The starting design is a helical minibinder of 85 residues, modelled against a PAS domain-containing protein from Pelagibius. Its first helix lies along the target and supplies most of the contacts, with a smaller contribution from the second.

Starting design: SQEEIDEAFDEQEDALDIFVIYQLQALDLLRAKLEIAYEKAKKEGSPLEEELKELIEKVEEAMEKVSEFLRENRAEIREAHREAR

Target: MENASVQSTADQIAKYLTEGDRLDAAACLDIEINGLKLVLDPAEADLPTDRQKLVLRYWQALPKVRDIPNQVKVEPEALLPALGYLMLVDVIEQPSGFRYSLYGSKIASIAGFDMTGKTVRDIATVNAIQLFFAACYRAVIILRRPLFTVHEAPPSITVSHWNRLILPLGRKGEIERFLVCNVPLHNGVVAV

A model of the two together, with the target as the first chain:
């Protein structure tokens, strides 16, 4: 995964979300991701789980500078039902470096690995998926708005889809971190 | 420098928050497993029903204590930061 490919893919995602049909991204993107769905600025009705609705409401209530919450920390006592599905992703090298500082225990159990302290390039998956994640985080930096994504899980795990709510956090309007609520679903039911 | 001091306190608070998140995740997982066992015991009329209810209550008390630990230590870090500025 190269920085130029991440930027190019992020630019395509941003263009699709601002100029195209928000419901059908696969035909417009130069990446092979099955079951892909992208929603810019999701409403609660766009989110399949109460956990994600809670996290979105939490984020929406945070004081903001230039539309970005002016804090990089979360209050875990406000997010209890969602904690196992949360990730915190740090921006470590502009424009393409992303490292997990928190990788929720439910996500780790389902995925079969724990990304805490590791980067998107270290994820044990295919390059297309690594590129897609990094490009989504970069697209949020470009667009400065929440992003909700869905993609098919690899056949090595028992869930059908990963559902990600990606919420930017920062300081003085500069995005430095993402609060991500990533929920694995199998046939519309939260996988444990 | 003041910038280095500010960064150090920010890192300390971040480490505290992440530590607490992991503790609460572990406790919530335990509570969820106990709730499943409790509902099964209740449905079956098992003599374990009351014991499982008490265990769930103890786990919930532990989660409250972890939340209190966070609030107290977060406040201490922020006070120390103000004094160092």
């Amino acid at each position: 995964m190269e920085n130029a490919s991440v930027q190019s893919t992020a630019d395509q995602i941003a263009k699709y979300l601002t100029e195209g049909d928000r419901l059908d991204a696969a035909a417009c993107l130069d990446i092979e991701i099955n079951g892909l769905k992208l929603v810019l600025d999701p409403a609660e009705a766009d989110l399949p789980t109460d956990r994600q609705k809670l996290v979105l409401r939490y984020w929406q209530a945070l004081p903001k500078v230039r539309d970005i919450p002016n804090q990089v920390k979360v209050e875990p006592e406000a997010l209890l039902p969602a904690l196992g599905y949360l990730m915190l992703v740090d921006v470590i090298e502009q424009p393409s470096g992303f490292r997990y500082s928190l990788y929720g225990s439910k996500i780790a159990s389902i995925a079969g690995f724990d990304m805490t302290g590791k980067t998107v390039r270290d994820i044990a998956t295919v390059n297309a998926i690594q590129l897609f994640f990094a490009a989504c985080y970069r697209a949020v930096i470009i667009l400065r708005r929440p992003l909700f994504t869905v993609h098919e899980a690899p056949p090595s795990i028992t869930v059908s889809h990963w559902n990600r709510l990606i919420l930017p956090l920062g300081r003085k309007g500069e995005i430095e971190r993402f609060l991500v609520c990533n929920v694995p679903l199998h046939n519309g039911v939260v996988a444990v | 420098s003041q910038e280095e001091i500010d960064e150090a306190f920010d890192e300390q608070e971040d480490a505290l928050d992440i530590f607490v998140i992991y503790q609460l995740q572990a406790l919530d997982l335990l509570r969820a497993k106990l709730e499943i066992a409790y509902e099964k015991a209740k449905k079956e009329g098992s003599p374990l029903e009351e014991e499982l209810k008490e265990l769930i209550e103890k786990v919930e008390e532990a989660m409250e204590k972890v939340s209190e630990f966070l609030r107290e230590n977060r406040a201490e870090i922020r006070e120390a930061h103000r004094e160092a500025r």

Near the beginning of the first helix, acidic binder residues face the target's Lys73, Arg171 and Arg177. Further along, nonpolar side chains meet the target's Pro76, Leu80, Leu83 and Leu102, while binder Tyr22 and Gln25 provide hydrogen bonds. From the second helix, binder Leu70 and Arg74 reach target Pro76 and Glu77, respectively.

All structures and binding changes here come from a computational model's assessment of each variant's interface, and none has been measured. Each trial makes one swap in the template, the best binder so far, which is initially the starting design.

Trial 1, Glu13Trp, is predicted to be deleterious. Binder Glu13 rests against Lys73 in a target loop, placing an acid beside a positive charge. Tryptophan removes that pairing and adds a bulky ring, either of which could be costly, although the variant's placement is too uncertain to show its contacts.

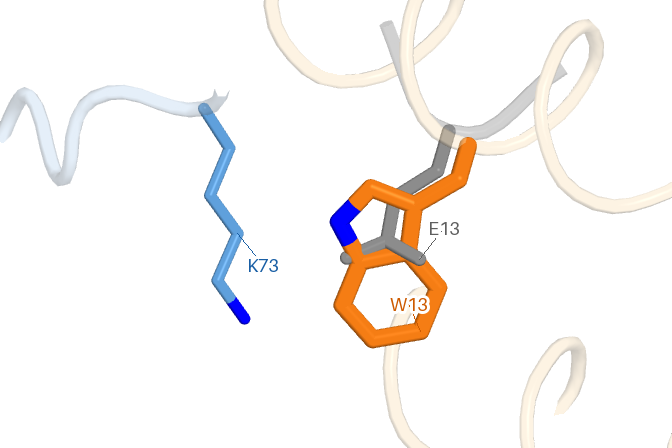
Glu13Trp beside target Lys73, with the old side chain in gray, the new one in orange and the target residue in blue. These views use one predicted model apiece and draw its polar contacts as dashes; the text goes by what most predictions agree on, which may be fewer bonds.

In trial 2, the Gln25Val variant is predicted to bind worse. Binder Gln25 lies against target Leu83 and Gly84 and hydrogen-bonds to the backbone of Leu83 and to both the backbone and side chain of Ser105. Valine is shorter and has no polar group to make these bonds. Their loss is a likely cause, but the model gives no dependable arrangement for this complex.

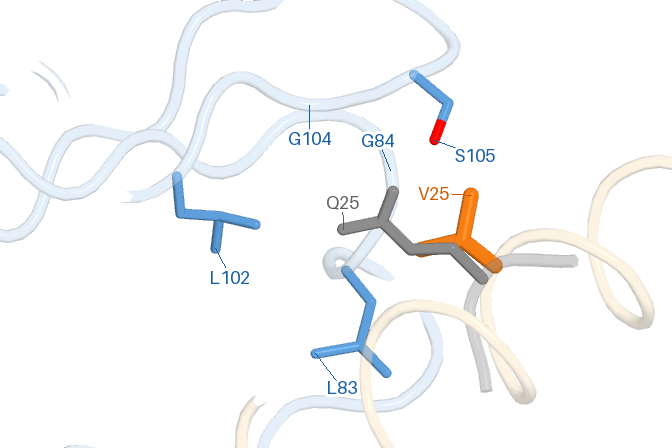
Gln25Val with target Leu83, Gly84 and Ser105.

Trial 3 introduces Leu24Ala, which is predicted to be harmful. Binder Leu24 meets Leu80 and Leu83 on a helical stretch of the target. The variant cannot be positioned reliably, but alanine's single methyl group is probably too short to cover this hydrophobic patch.

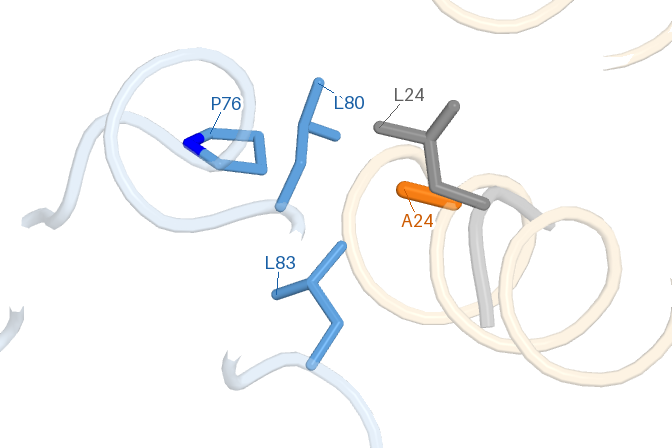
Leu24Ala near target Pro76, Leu80 and Leu83.

Asp10Gln, in trial 4, is predicted to weaken binding. Binder Asp10 forms a salt bridge with target Arg171, and its backbone hydrogen-bonds to target Lys73. Glutamine remains polar but lacks the charge for a salt bridge. This suggests that the acid matters in the starting design, though the new contacts are unresolved.

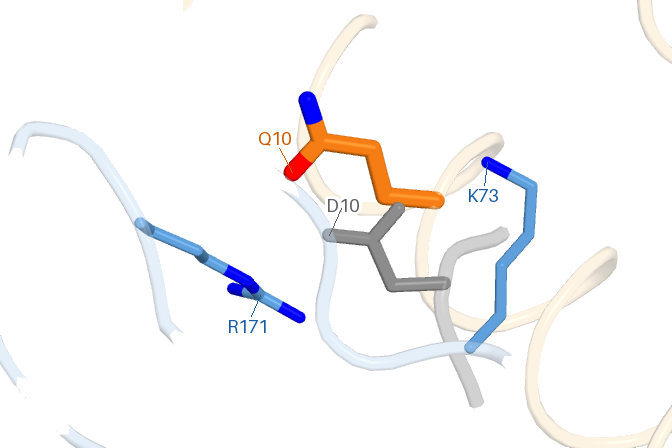
Asp10Gln with target Lys73 and Arg171.

For trial 5, Ile21Val, the prediction is worse binding. Binder Ile21 sits between target Pro76 and Leu102, in the nonpolar middle of the interface. Valine has similar chemistry with one carbon fewer, so it may fill this space less completely. The model does not settle on a trustworthy fit with which to check this.

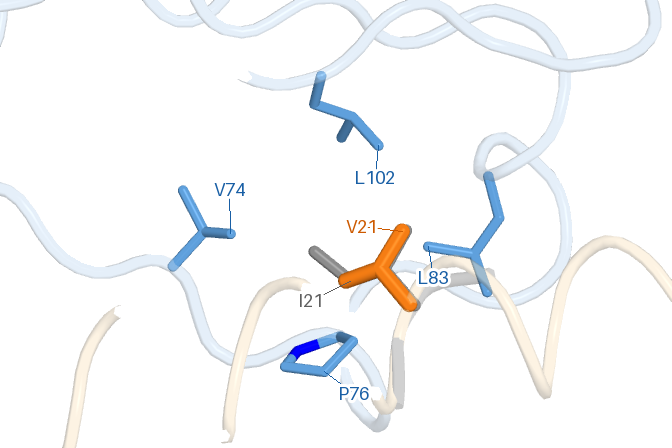
Ile21Val among target Val74, Pro76, Leu83 and Leu102.

Trial 6, Glu13Pro, is predicted to be harmful. The swap removes the glutamate beside target Lys73, and where the variant sits is unclear. Proline lacks the backbone amide hydrogen used in a helix and may distort the binder. Since tryptophan also fares worse here, loss of the acidic side chain could be a shared cause.

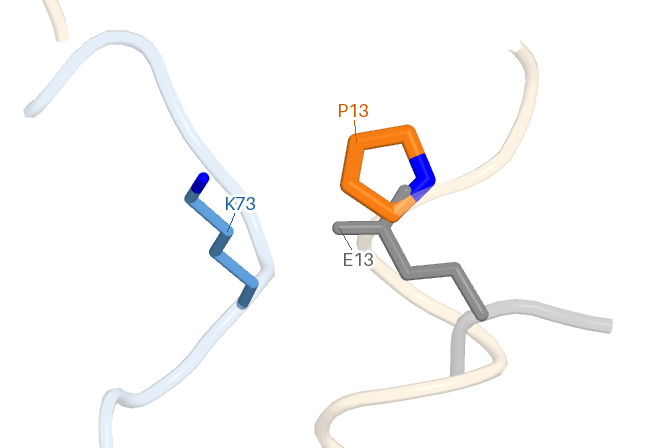
Glu13Pro next to target Lys73.

In trial 7, Asp14Ile is predicted to be neutral. The salt bridge from binder Asp14 to target Arg177 gives way to isoleucine packing against target Val72, Lys73 and Arg177. Binder Glu13 also gains a salt bridge to Lys73, and binder Asp17 and Val20 reach target Pro76, while binder Gln25 loses its bond to the target's Leu83 backbone. The gains and losses appear to balance, and the swap is not kept.

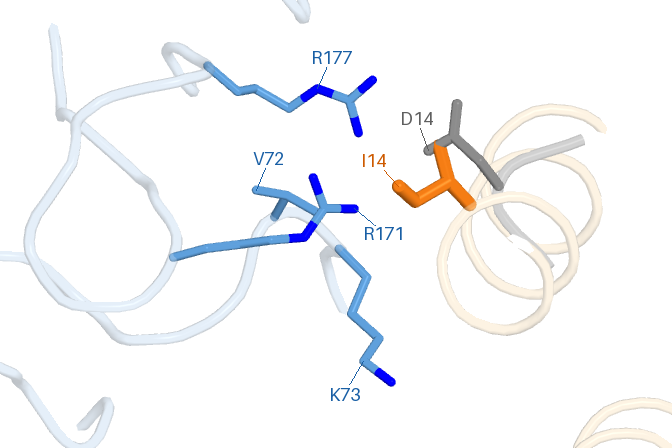
Asp14Ile with target Val72, Lys73, Arg171 and Arg177.

Arg74Leu, the swap in trial 8, is predicted to be harmless but brings no gain. Binder Arg74, on the second helix, forms a salt bridge with target Glu77, whereas leucine finds no lasting partner. That bridge therefore seems dispensable in this setting. The starting design remains the template.

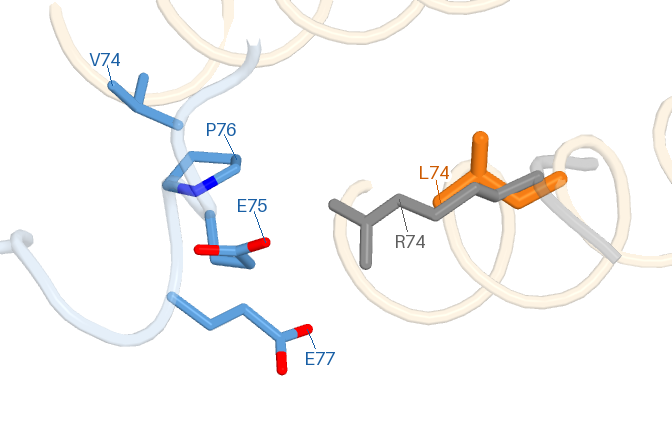
Binder swap Arg74Leu near target Glu75, Pro76 and Glu77.

Trial 9 makes Ile21Phe, and the variant is predicted to bind far better. Phenylalanine retains the contacts with target Pro76 and Leu102 and extends to target Val74 and Leu86. Around it, binder Asp17 and Val20 settle against Pro76, and binder Ile18 meets target Leu88. Some contacts disappear: binder Asp10's bridge to target Arg171, binder Leu24's contact with target Leu80, and binder Gln25's bond to the target's Leu83 backbone. The progression from valine through isoleucine to phenylalanine suggests a hydrophobic pocket that the smaller residues underfill. This variant becomes the template.

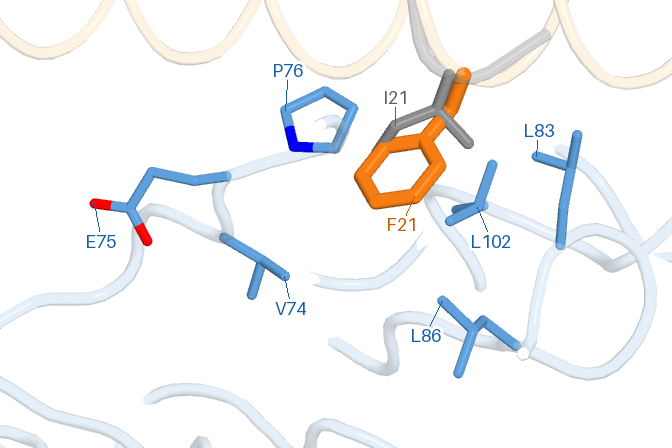
Ile21Phe among target Val74, Pro76, Leu86 and Leu102.

In trial 10, Asp17Lys is predicted to be strongly beneficial. Binder Asp17 touches target Pro76, which is flanked by the acidic Glu75 and Glu77. Lysine keeps that contact, lies along Glu75 and forms a salt bridge with it. Binder Asp10 also regains its bridge to target Arg171, and both it and binder Asp14 now rest against target Lys73. The gain could reflect the new attraction, relief of repulsion between acids, or both. The swap joins Ile21Phe in the template.

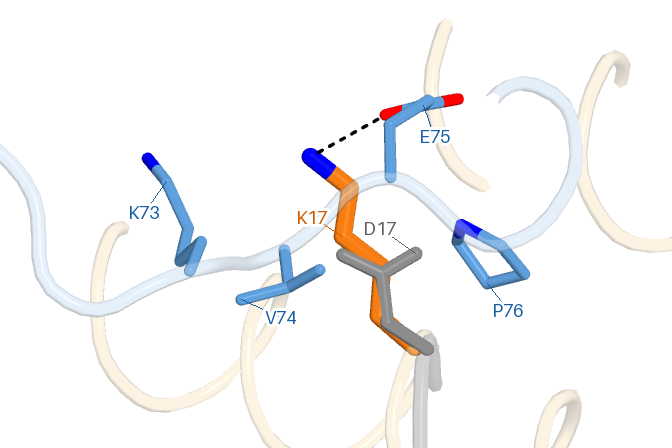
Asp17Lys beside target Lys73, Glu75 and Pro76.

Trial 11, Tyr22Lys, is predicted to be helpful. In the template, binder Tyr22 contacts target Leu102 and Thr116 and hydrogen-bonds to Thr116 and the target backbone at Ser101 and Tyr103. Lysine keeps only the Leu102 contact, so its own interactions do not explain the improvement. Binder Gln25, however, exchanges a bond to the target backbone at Tyr103 for bonds at Leu83 and Leu86, and shifts its packing from target Ser105 to Leu102. Removing the ring may allow this glutamine to seat better. The swap is carried forward.

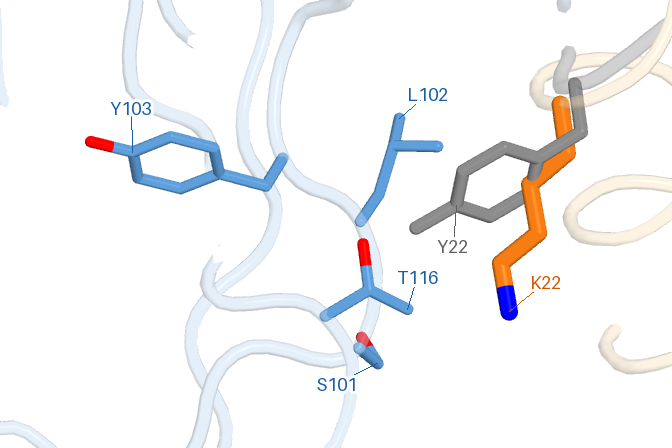
Tyr22Lys with target Ser101, Leu102, Tyr103 and Thr116.

With Glu11Ile in trial 12, predicted binding is essentially unchanged. Neither side chain makes persistent contact with the target, which probably accounts for the tolerance. A contact appears elsewhere, between binder Ile36 and target Val192, without evident benefit. The template keeps Glu11.

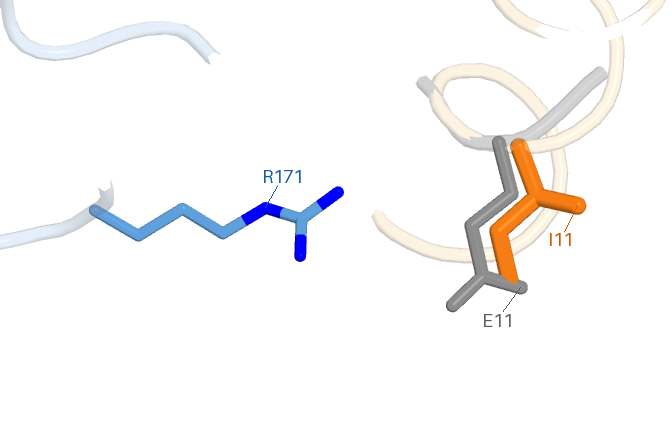
Glu11Ile shown with target Arg171.

Val20Phe, in trial 13, is predicted to be strongly deleterious. Binder Val20 sits against target Pro76, but phenylalanine holds no stable contact with the target. Binder Lys17 also leaves Pro76 for target Lys73, where binder Asp10 loses its packing. New bonds from binder Lys22 to target Asp114 and Thr116 do not compensate. The ring is probably too large for the space beside the proline and shifts the surrounding interface.

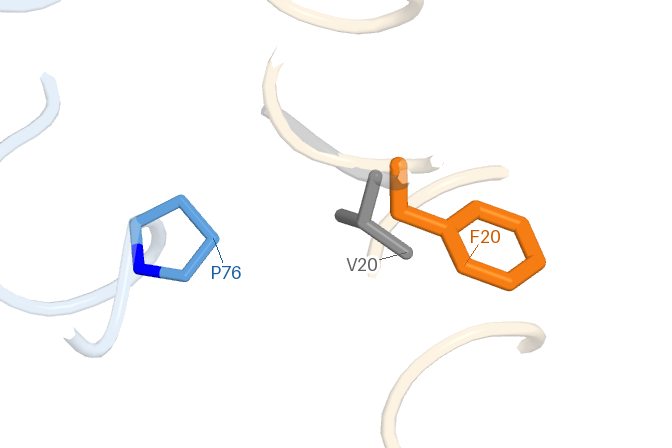
Val20Phe shown with target Pro76.

Trial 14 introduces Leu24Met, which is predicted to be neutral. Methionine leans on target Leu83 just as leucine does in the template. Taken with the earlier alanine result, this suggests that the position needs a nonpolar side chain of sufficient reach, with some freedom of shape. Leucine is retained.

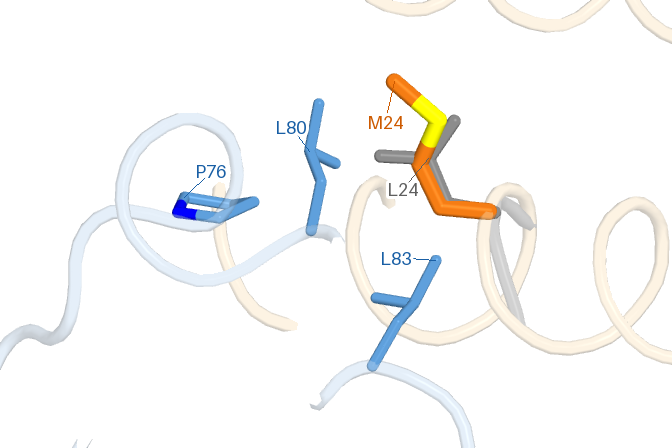
Leu24Met near target Pro76, Leu80 and Leu83.

In trial 15, the Lys17Glu variant is predicted to bind far worse. Lysine's salt bridge to target Glu75 and its packing against Glu75 and Pro76 are lost, leaving a negative charge close to Glu75. Binder Asp10 and Asp14 also cease to lie against target Lys73. Both aspartate and glutamate thus fare poorly here, consistent with repulsion from this acidic part of the target.

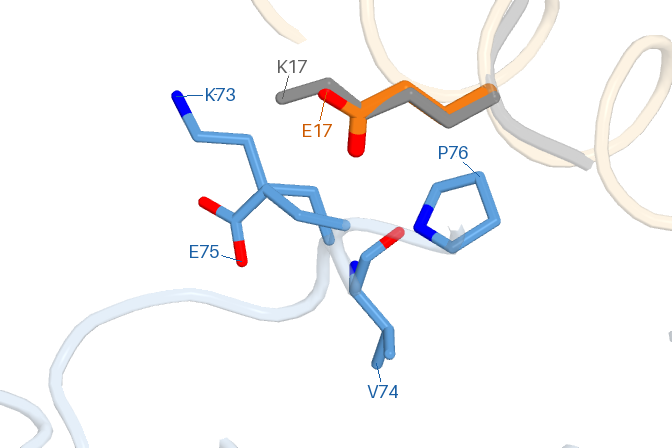
Lys17Glu beside target Lys73, Glu75 and Pro76.

Trial 16, Lys17Ile, is predicted to be harmless. Isoleucine gives up lysine's contacts with target Glu75 and Pro76 and rests on target Lys73, where lysine brings two positive charges close together. Binder Leu24 takes over from binder Val20 against Pro76. Because an uncharged residue does about as well without the salt bridge, much of the benefit of Asp17Lys probably comes from removing the acid. The template keeps lysine.

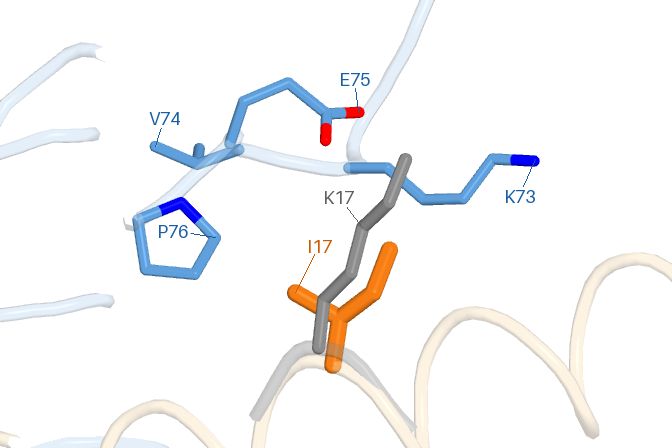
Lys17Ile beside target Lys73, Glu75 and Pro76.

For Val20Glu in trial 17, the predicted effect is very harmful. Glutamate still touches target Pro76, as valine does, but carries its charge close to target Glu77, and binder Asp10 loses its packing against target Lys73. Repulsion is a plausible cause. Glutamate and phenylalanine are also both larger than valine, so limited room may contribute in each case.

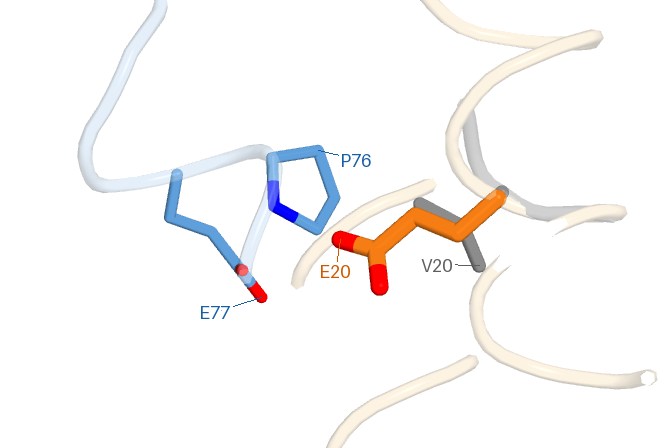
Val20Glu with target Pro76 and Glu77.

In trial 18, Ala26Trp is predicted to be neutral. Alanine and tryptophan each only graze target Ser105, suggesting that the added bulk stays mostly outside the interface. Binder Lys22 gains a contact with target Thr116 to no clear advantage, and the swap is not kept.

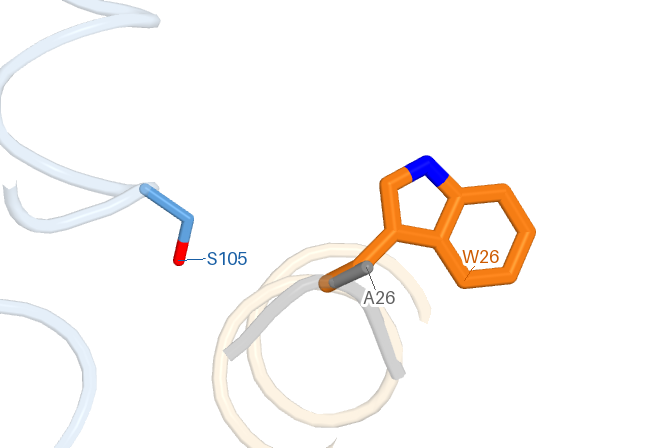
Ala26Trp near target Ser105.

The best design overall is Asp17Lys/Ile21Phe/Tyr22Lys, the template since trial 11. It is predicted to bind far better than the starting design, and its interface is modelled with confidence.

Final design: SQEEIDEAFDEQEDALKIFVFKQLQALDLLRAKLEIAYEKAKKEGSPLEEELKELIEKVEEAMEKVSEFLRENRAEIREAHREAR

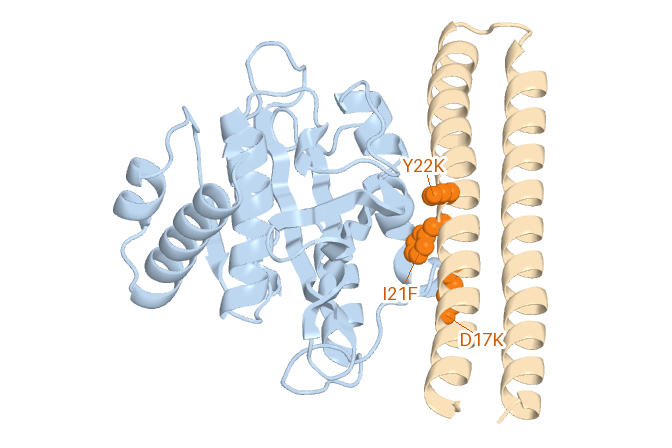
The final complex, with the target in pale blue, the binder in pale orange and the side chains changed by Asp17Lys/Ile21Phe/Tyr22Lys as orange spheres.

Against this target, the predictions favor a helix anchored by a large hydrophobic residue at binder position 21, where phenylalanine reaches the target's Val74, Pro76, Leu83, Leu86 and Leu102. Beside that anchor, they favor a compact valine at binder position 20, leucine or methionine at 24, and a glutamine at 25 that can hydrogen-bond to the target backbone. Lysine is preferred to tyrosine at binder position 22.

The predicted charge preferences follow the target's surface. Acids at binder positions 10 and 13 suit the target's Lys73 and Arg171, whereas binder position 17, facing target Glu75, does better with lysine or isoleucine. Binder positions 11, 14, 26 and 74 each tolerate the one swap tried. The changes the predictions disfavor are an acid at binder position 17 or 20, a bulky ring at 20, smaller side chains at 21 or 24, tryptophan or proline at 13, and loss of the charge at 10 or the amide at 25.